# Designing a minibinder against a Nicotiana tropinone reductase homolog

The target is tropinone reductase homolog At5g06060-like isoform X2, from Nicotiana.

Target sequence: MEKASSAFDGKLNILINNVGTSITVEYTTEDYAHIFATNYESSFHLCQIAHPLLKASGAGIIVFNSSASSLVHVSGTSIYRPTKAAMNQLTRHLACEWAKDGIRVNGVVPWFINTPLVEHLVKDKTFLDGLMSRTPLKRPGEVEEVSSLVAYLCLPAASYITGQVIVVDGGFTICGFQFQRPEF

Starting minibinder: SSSSEIVDADVIFVSERVSEEIREMAANDAKAMGEENYLVVTTDEFEELVREGKLKPNARIIIFFGN

Predicted starting complex, target first:
Amino acid sequence: MEKASSAFDGKLNILINNVGTSITVEYTTEDYAHIFATNYESSFHLCQIAHPLLKASGAGIIVFNSSASSLVHVSGTSIYRPTKAAMNQLTRHLACEWAKDGIRVNGVVPWFINTPLVEHLVKDKTFLDGLMSRTPLKRPGEVEEVSSLVAYLCLPAASYITGQVIVVDGGFTICGFQFQRPEF
Amino acid sequence: SSSSEIVDADVIFVSERVSEEIREMAANDAKAMGEENYLVVTTDEFEELVREGKLKPNARIIIFFGN
């Protein structure tokens, strides 16, 4: 086990990552079952193992990290992303079922976050322009913009917040069609 | 049931794999929460800590999904 320095806390990874770099490959039934067993079932199992501890604490907190691709399709992503959508519903399910045990369960849904993993994509002007055309805030998010939300969800100030899947996306998932005006 | 020492951690970060990126994120999150005592562990390590009774009763558990 590794121990890091002091002022620390939760969470969240999350990040947009292209796990399954074999994206766009058509998956077999066996591939699909494996992806669900690896991602969804292991996360649920982890919650079950943690449940007695969280219950005993009297104020247990779970924060799941998901992805904006759990809400909308993003080209080039794998069927791994539907497991993120399943986690959003698991968040709601556990929040309701475990409220009697004093446990709050929330999810954070980041969009494109500037991390070392995606630096090569940020340098690709065509990719970046495409990404920013659908993102009202016109930039990637930063890790701290996600971490601050996770930290808040873990505070007593957030004690009435449970079962929520909260999007941190610069407006990406709620920005619809945008009219483009011709220069002439 | 002769559990040994309780780990001095107020928050436990759990991930299937613990990369340098995961450790950096945990550190950033810990800083945001003002928490100094935390651990970053794999799922297998977490299960072992629970089985051996080594976690503080009120430790907060944060799960990184999808890595």

All structures and binding effects described here are computed predictions, and none has been measured.

## The first strand, first helix and tail

Step 1 combines F13Y, in the binder's first strand, with M25S, in its first helix. Neither original residue touches the target steadily. The pair is predicted to be unfavorable for binding, and the starting design remains the current lead. The variant has no reliable pose, so contacts cannot explain the result.

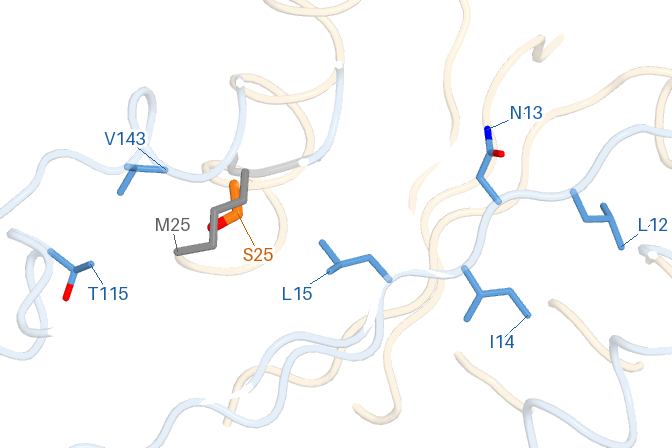
M25S is shown with target Leu12 to Leu15, Thr115 and Val143, the old side chain in gray, the new one in orange and target residues in blue. These views use one predicted model apiece and draw its polar contacts as dashes; the description keeps to bonds found in a majority of the models.

Step 2 makes M25Q together with F65Q and N67Q in the binder's tail. Met25 has no steady partner, Phe65 lies against target Asn39, Ser43, Thr83, Lys84 and Met87, and Asn67 grazes target Tyr80. The set is predicted to stabilize the complex and becomes the current lead.

The pose shifts, and Gln65 packs against target Phe64, Asn65 and Met87, while the other new glutamines make only glancing contact. Backbone hydrogen bonds now join binder Gln65 to target Asn65, and binder Ile61 to target Ile61 and Val63. This pairing of the binder's third strand with a target strand may explain the gain, though no single substitution can be credited.

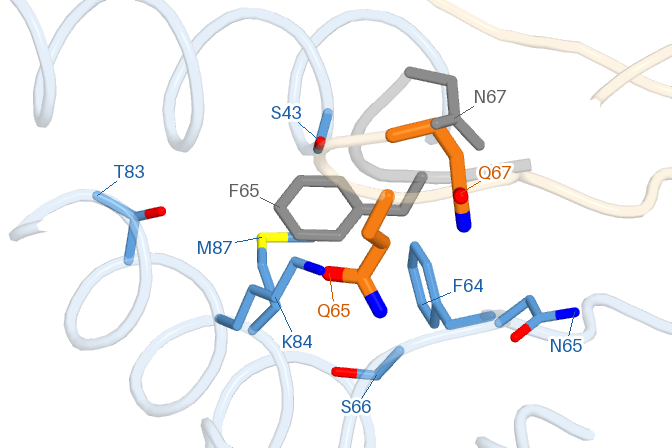
F65Q and N67Q are shown with target Ser43, Phe64, Asn65, Ser66, Thr83, Lys84 and Met87.

## The third strand and its flanking loops

Step 3 makes N58G and A59V in the loop before that strand, where Asn58 rests on target Ser57 and Ala59 brushes target Leu54. The model gives improved binding, and both substitutions are carried forward. Val59 packs against target Leu53, and although Gly58 hardly reaches the target, binder Pro57 settles onto target Ala56 and Ser57. A flexible glycine beside a larger nonpolar residue may seat the loop better.

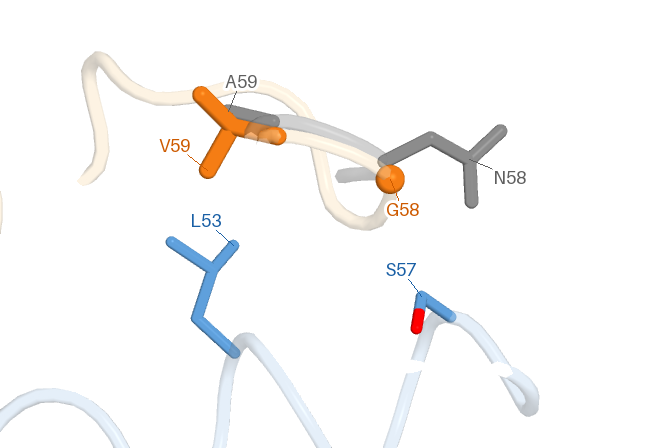
A59V and N58G are shown with target Leu53 and Ser57.

Step 4 combines E47T, L55F and Q65T. Glu47, in the binder's second helix, hydrogen-bonds to target His45 and touches Ile49; Leu55, in the following loop, rests on target Leu53. Gln65 hydrogen-bonds to target Ser43 and lies along Phe64 to Ser66. The combination is predicted to be strongly unfavorable and is discarded.

Phe55 still meets Leu53, and Thr65 bonds to the backbone of target Asn65. However, the bonds to His45 and Ser43 vanish, as does the packing of binder Pro57. Threonine may be too short to replace either polar side chain.

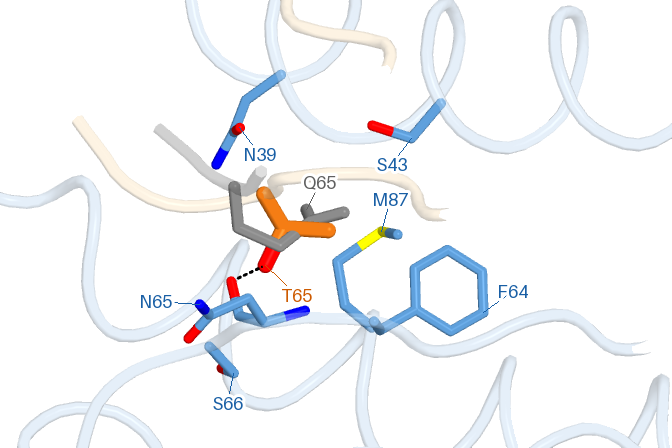
Q65T is shown with target Asn39, Ser43, Phe64, Asn65, Ser66 and Met87.

Step 5 pairs E24Y, in the first helix, with I61L, in the third strand. Glu24 only skims target Pro116, while binder Ile61 touches target Leu54 and takes part in the strand pairing. In the prediction the pair stabilizes the complex, and it becomes the current lead.

Tyr24 spreads over target Thr115, Pro116 and Val143. Leu61 keeps the backbone bonds and trades Leu54 for target Ile62. An aromatic ring covering a largely nonpolar patch is a plausible source of the gain, although it is not tested alone.

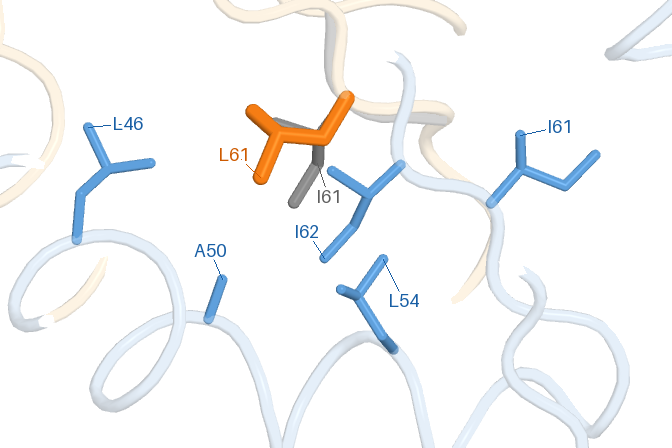
I61L is shown with target Leu46, Ala50, Leu54, Ile61 and Ile62.

Step 6 introduces K56L and Q67M at loop positions with little contact: Lys56 grazes target Leu53, and Gln67 grazes target Tyr80 and Lys84. Modelled binding is impaired, so the current lead stands. Leu56 still only brushes Leu53, and Met67 just reaches target Leu12. The nonpolar side chains find little to cover, but the contacts offer no clear cause.

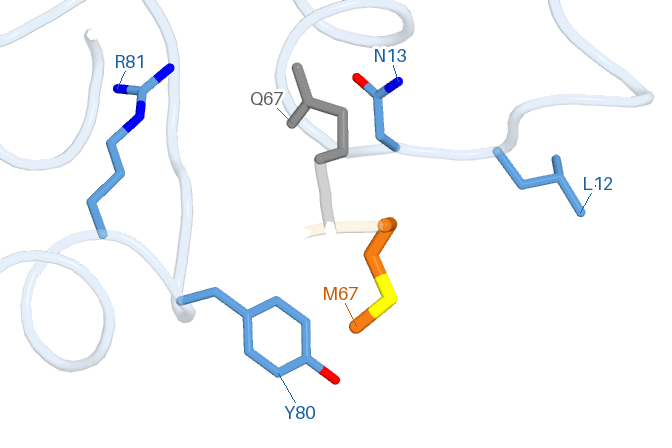
Q67M is shown with target Leu12, Asn13, Tyr80 and Arg81.

Step 7 makes Y24M and I63T. Tyr24 covers target Thr115, Pro116 and Val143, while Ile63, in the third strand, packs against target Leu46 and Phe64. The pair is expected to be highly unfavorable for binding and is dropped. Met24 reaches only Pro116, and Thr63 keeps its backbone bonds but loses Phe64. Reduced nonpolar coverage at either site could be responsible.

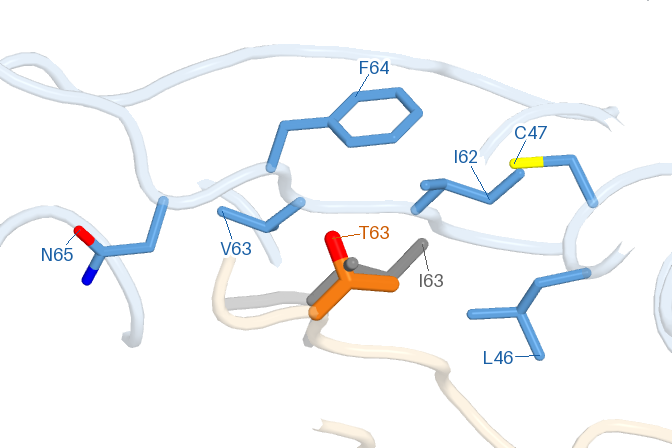
I63T is shown with target Leu46, Cys47 and Ile62 to Asn65.

## Contacts along the first helix and the strands

Step 8 combines V14P and E21I. Val14, in the first strand, touches target Leu46, and Glu21, in the first helix, touches target Leu117. The computed complex is greatly destabilized, and neither substitution is kept. No dependable pose emerges. Proline lacks the backbone NH used in strand pairing and may disturb the binder's fold, but this is conjecture.

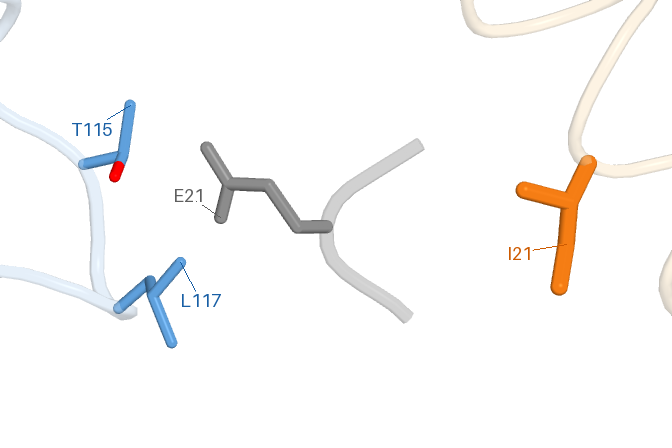
E21I is shown with target Thr115 and Leu117, with the variant laid onto the earlier design's pose.

Step 9 makes M33R and L61I. Met33, in the first helix, rests on target Ala151 and Cys154, and Leu61 pairs with the target strand and packs against its Ile62. The model gives severely impaired binding, leaving the current lead in place. Again the pose is uncertain. Since earlier leads accommodate isoleucine at position 61, the likelier cause is a charged arginine on a nonpolar patch.

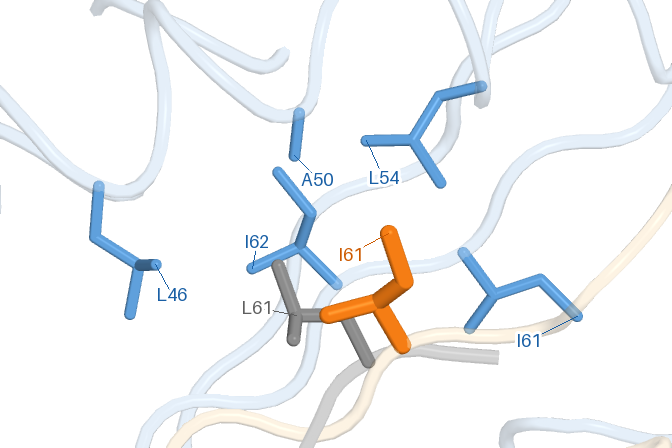
L61I is shown with target Leu46, Ala50, Leu54, Ile61 and Ile62.

Step 10 combines Y24R, G58N and I63M. Tyr24 lies over the target's Pro116 patch, Gly58 skims target Ser57, and Ile63 meets target Leu46 and Phe64. The set is predicted to be very unfavorable and is not retained.

Arg24, like methionine before it, touches only Pro116, and Asn58 makes little contact. Met63 extends to target Ser43 and Cys47, but the added reach does not rescue the variant. Loss of the tyrosine ring may again contribute.

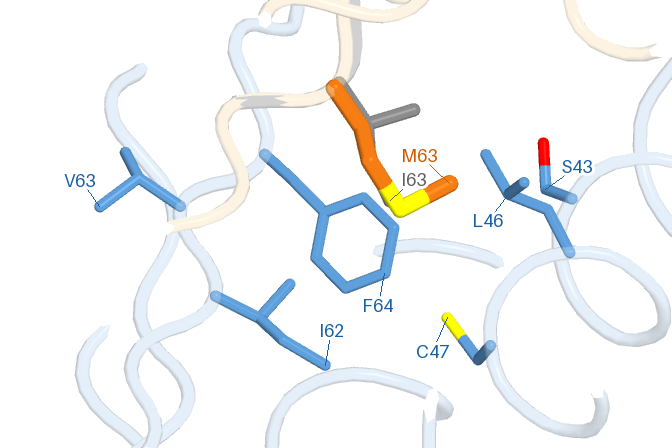
I63M is shown with target Ser43, Leu46, Cys47 and Ile62 to Phe64.

## The strand's end and the helical contacts

Step 11 makes F64L and Q65E. Binder Phe64 packs against target Asn65. In the current lead, Gln65 touches target Phe64, Ser66 and Met87, with hydrogen bonds to Ser66 and the Asn65 backbone. The pair is computed to destabilize the complex and is set aside.

Leu64 keeps its partner. Glu65 forms a salt bridge with target Lys84 but loses the Ser66 bond and its packing on target Phe64. The salt bridge may not repay the cost of shielding a charge from water, or the missing ring at binder position 64 may matter.

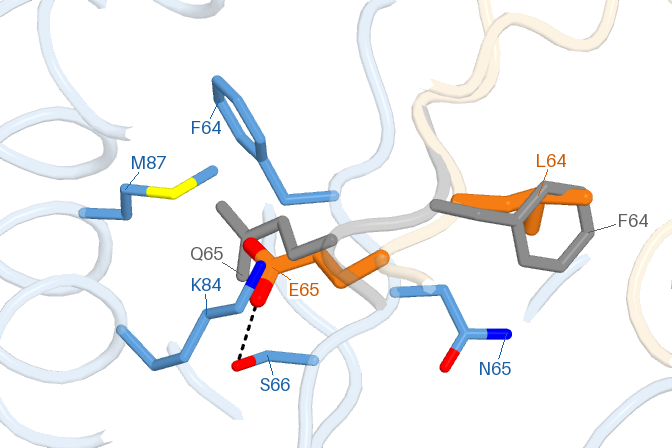
Q65E and F64L are shown with target Phe64, Asn65, Ser66, Lys84 and Met87.

Step 12 pairs D29N with F46I. Asp29, in the first helix, hydrogen-bonds to target Ser147 and touches Val150. Phe46, in the second helix, spans target Leu46, Ile49 and Ala50. Modelled binding is markedly impaired, and the current lead holds. Asn29 stays in contact but loses the hydrogen bonding, while Ile46 reaches only Leu46. The carboxylate, the broad ring or both appear to be important.

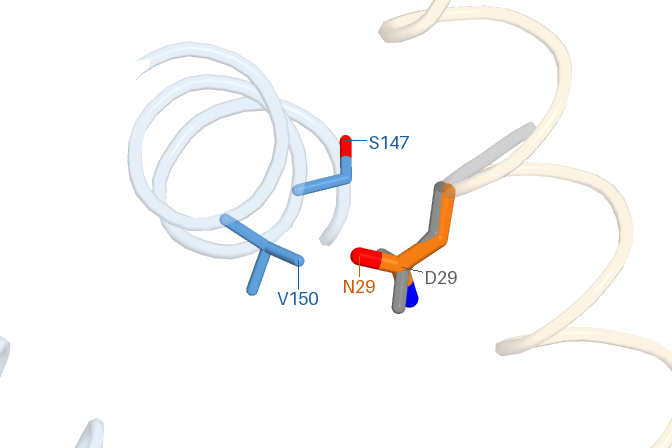
D29N is shown with target Ser147 and Val150.

Step 13 makes L55E and Q67L. Leu55 rests on target Leu53, while Gln67 lightly touches target Tyr80 and Lys84. The pair is predicted to be strongly unfavorable and is discarded. Glu55 has no steady partner, and Leu67 only grazes target Asn18 and Tyr80. The pose shifts, and binder Leu61 loses its backbone bond to target Ile61. Placing a charge beside Leu53 may loosen this edge of the interface.

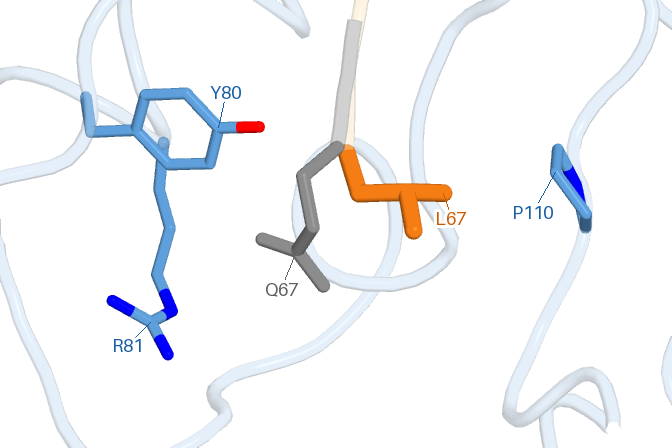
Q67L is shown with target Tyr80, Arg81 and Pro110.

Step 14 combines E21A and Q65L. Glu21 packs against target Leu117, and Gln65 hydrogen-bonds to target Ser66. The prediction is a much less stable complex, so neither is kept. Ala21 scarcely reaches Leu117. Leu65 preserves the packing and the backbone bond, but its side chain cannot bond to Ser66, and binder Val14 leaves target Leu46. Filling the space at position 65 may not be enough, though the shorter residue at 21 could also be the cause.

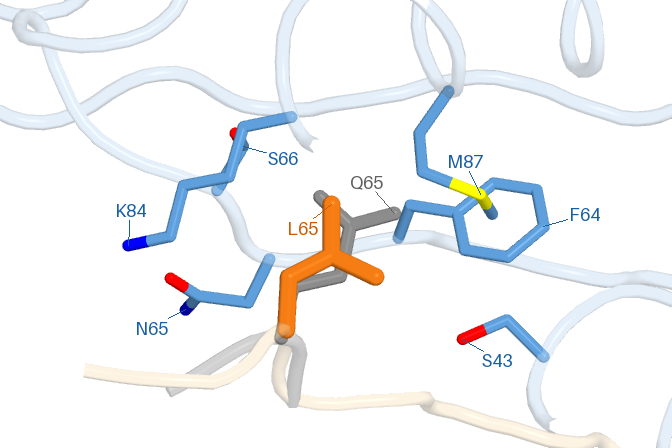
Q65L is shown with target Ser43, Phe64, Asn65, Ser66, Lys84 and Met87.

## The surface around target Leu46

Step 15 pairs L55F with I63N. Leu55 contacts target Leu53, and Ile63 contacts target Leu46 and Phe64. The model gives sharply impaired binding, and the current lead is unchanged. These contacts persist, and Asn63 adds a hydrogen bond to target Ser43. However, the pose shifts and binder Gln65 loses its backbone bond to target Asn65. A polar amide may sit poorly among nonpolar neighbors, although Phe55 also appears in the weaker prediction of step 4.

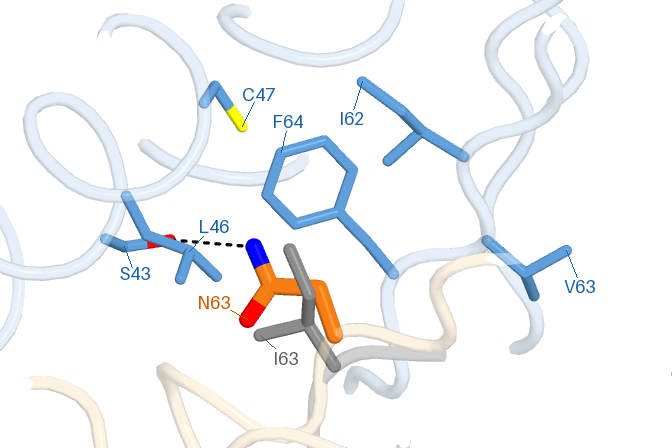
I63N is shown with target Ser43, Leu46, Cys47 and Ile62 to Phe64.

Step 16 makes D29N and I63W, replacing the aspartate bonded to target Ser147 and the isoleucine against target Leu46 and Phe64. The pair is expected to be highly unfavorable and is dropped. Asn29 again loses the Ser147 bonds. Trp63 also reaches target Ser43 and Cys47, but the pose shifts, pulling binder Val14 off target Leu46 and binder Tyr24 off target Thr115. The indole may be too bulky, though its effect cannot be separated from that of D29N.

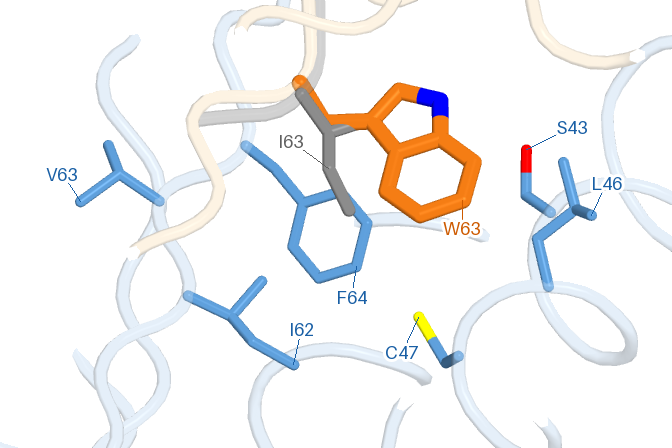
I63W is shown with target Ser43, Leu46, Cys47 and Ile62 to Phe64.

Step 17 combines F46L, E47G and K56M. Phe46 covers target Leu46, Ile49 and Ala50, Glu47 bonds to target His45, and Lys56 skims target Leu53. The set is predicted to destabilize the complex greatly and is not adopted. The pose shifts, binder Leu46 touches only target Leu46, Gly47 has no steady contact, and Met56 remains peripheral. Lost contacts probably contribute, and glycine may also weaken the helix.

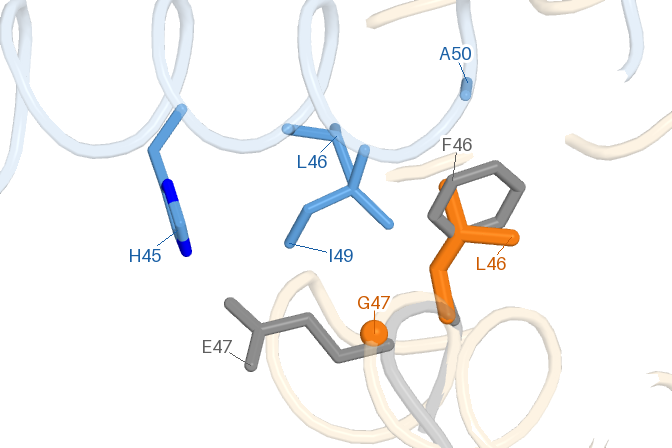
F46L and E47G are shown with target His45, Leu46, Ile49 and Ala50.

## What the target wants from a binder

The best design is the lead from step 5, carrying E24Y, M25Q, N58G, A59V, I61L, F65Q and N67Q. Its predicted binding is far better than that of the starting design, and its interface is modelled with confidence.

Final sequence: SSSSEIVDADVIFVSERVSEEIRYQAANDAKAMGEENYLVVTTDEFEELVREGKLKPGVRLIIFQGQ

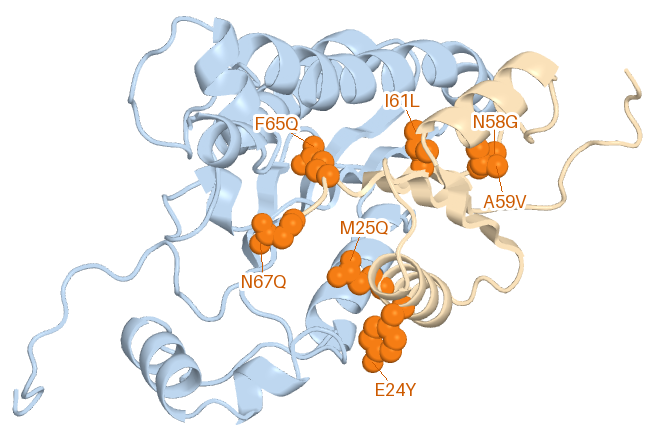
The whole final complex is shown with the target in pale blue, the binder in pale orange and side chains that differ from the start as orange spheres.

Because the substitutions come in groups, preferences at single positions are inferences. The predictions favor a binder strand that pairs through the backbones of positions 61, 63 and 65 with target Ile61, Val63 and Asn65. Leucine serves at 61, and medium-sized, nonpolar isoleucine suits 63. Glutamine, neutral yet able to hydrogen-bond, suits 65.

Around this strand, they favor aromatic rings at binder position 24, over the target's Pro116 patch, and at 46, over target Leu46, Ile49 and Ala50. Nonpolar Val14, Met33 and Leu55 cover target Leu46, Ala151 and Leu53, respectively, and Gly58 with Val59 appears to help seat the loop. Binder Asp29 and Glu47 supply hydrogen bonds to target Ser147 and His45, while Glu21 reaches target Leu117.

The predictions argue against replacing either ring, removing those carboxylates, or putting proline at 14, charge at 33, 55 or 65, or polar or oversized residues at 63. They also give no support to adding nonpolar side chains at peripheral positions 56 and 67.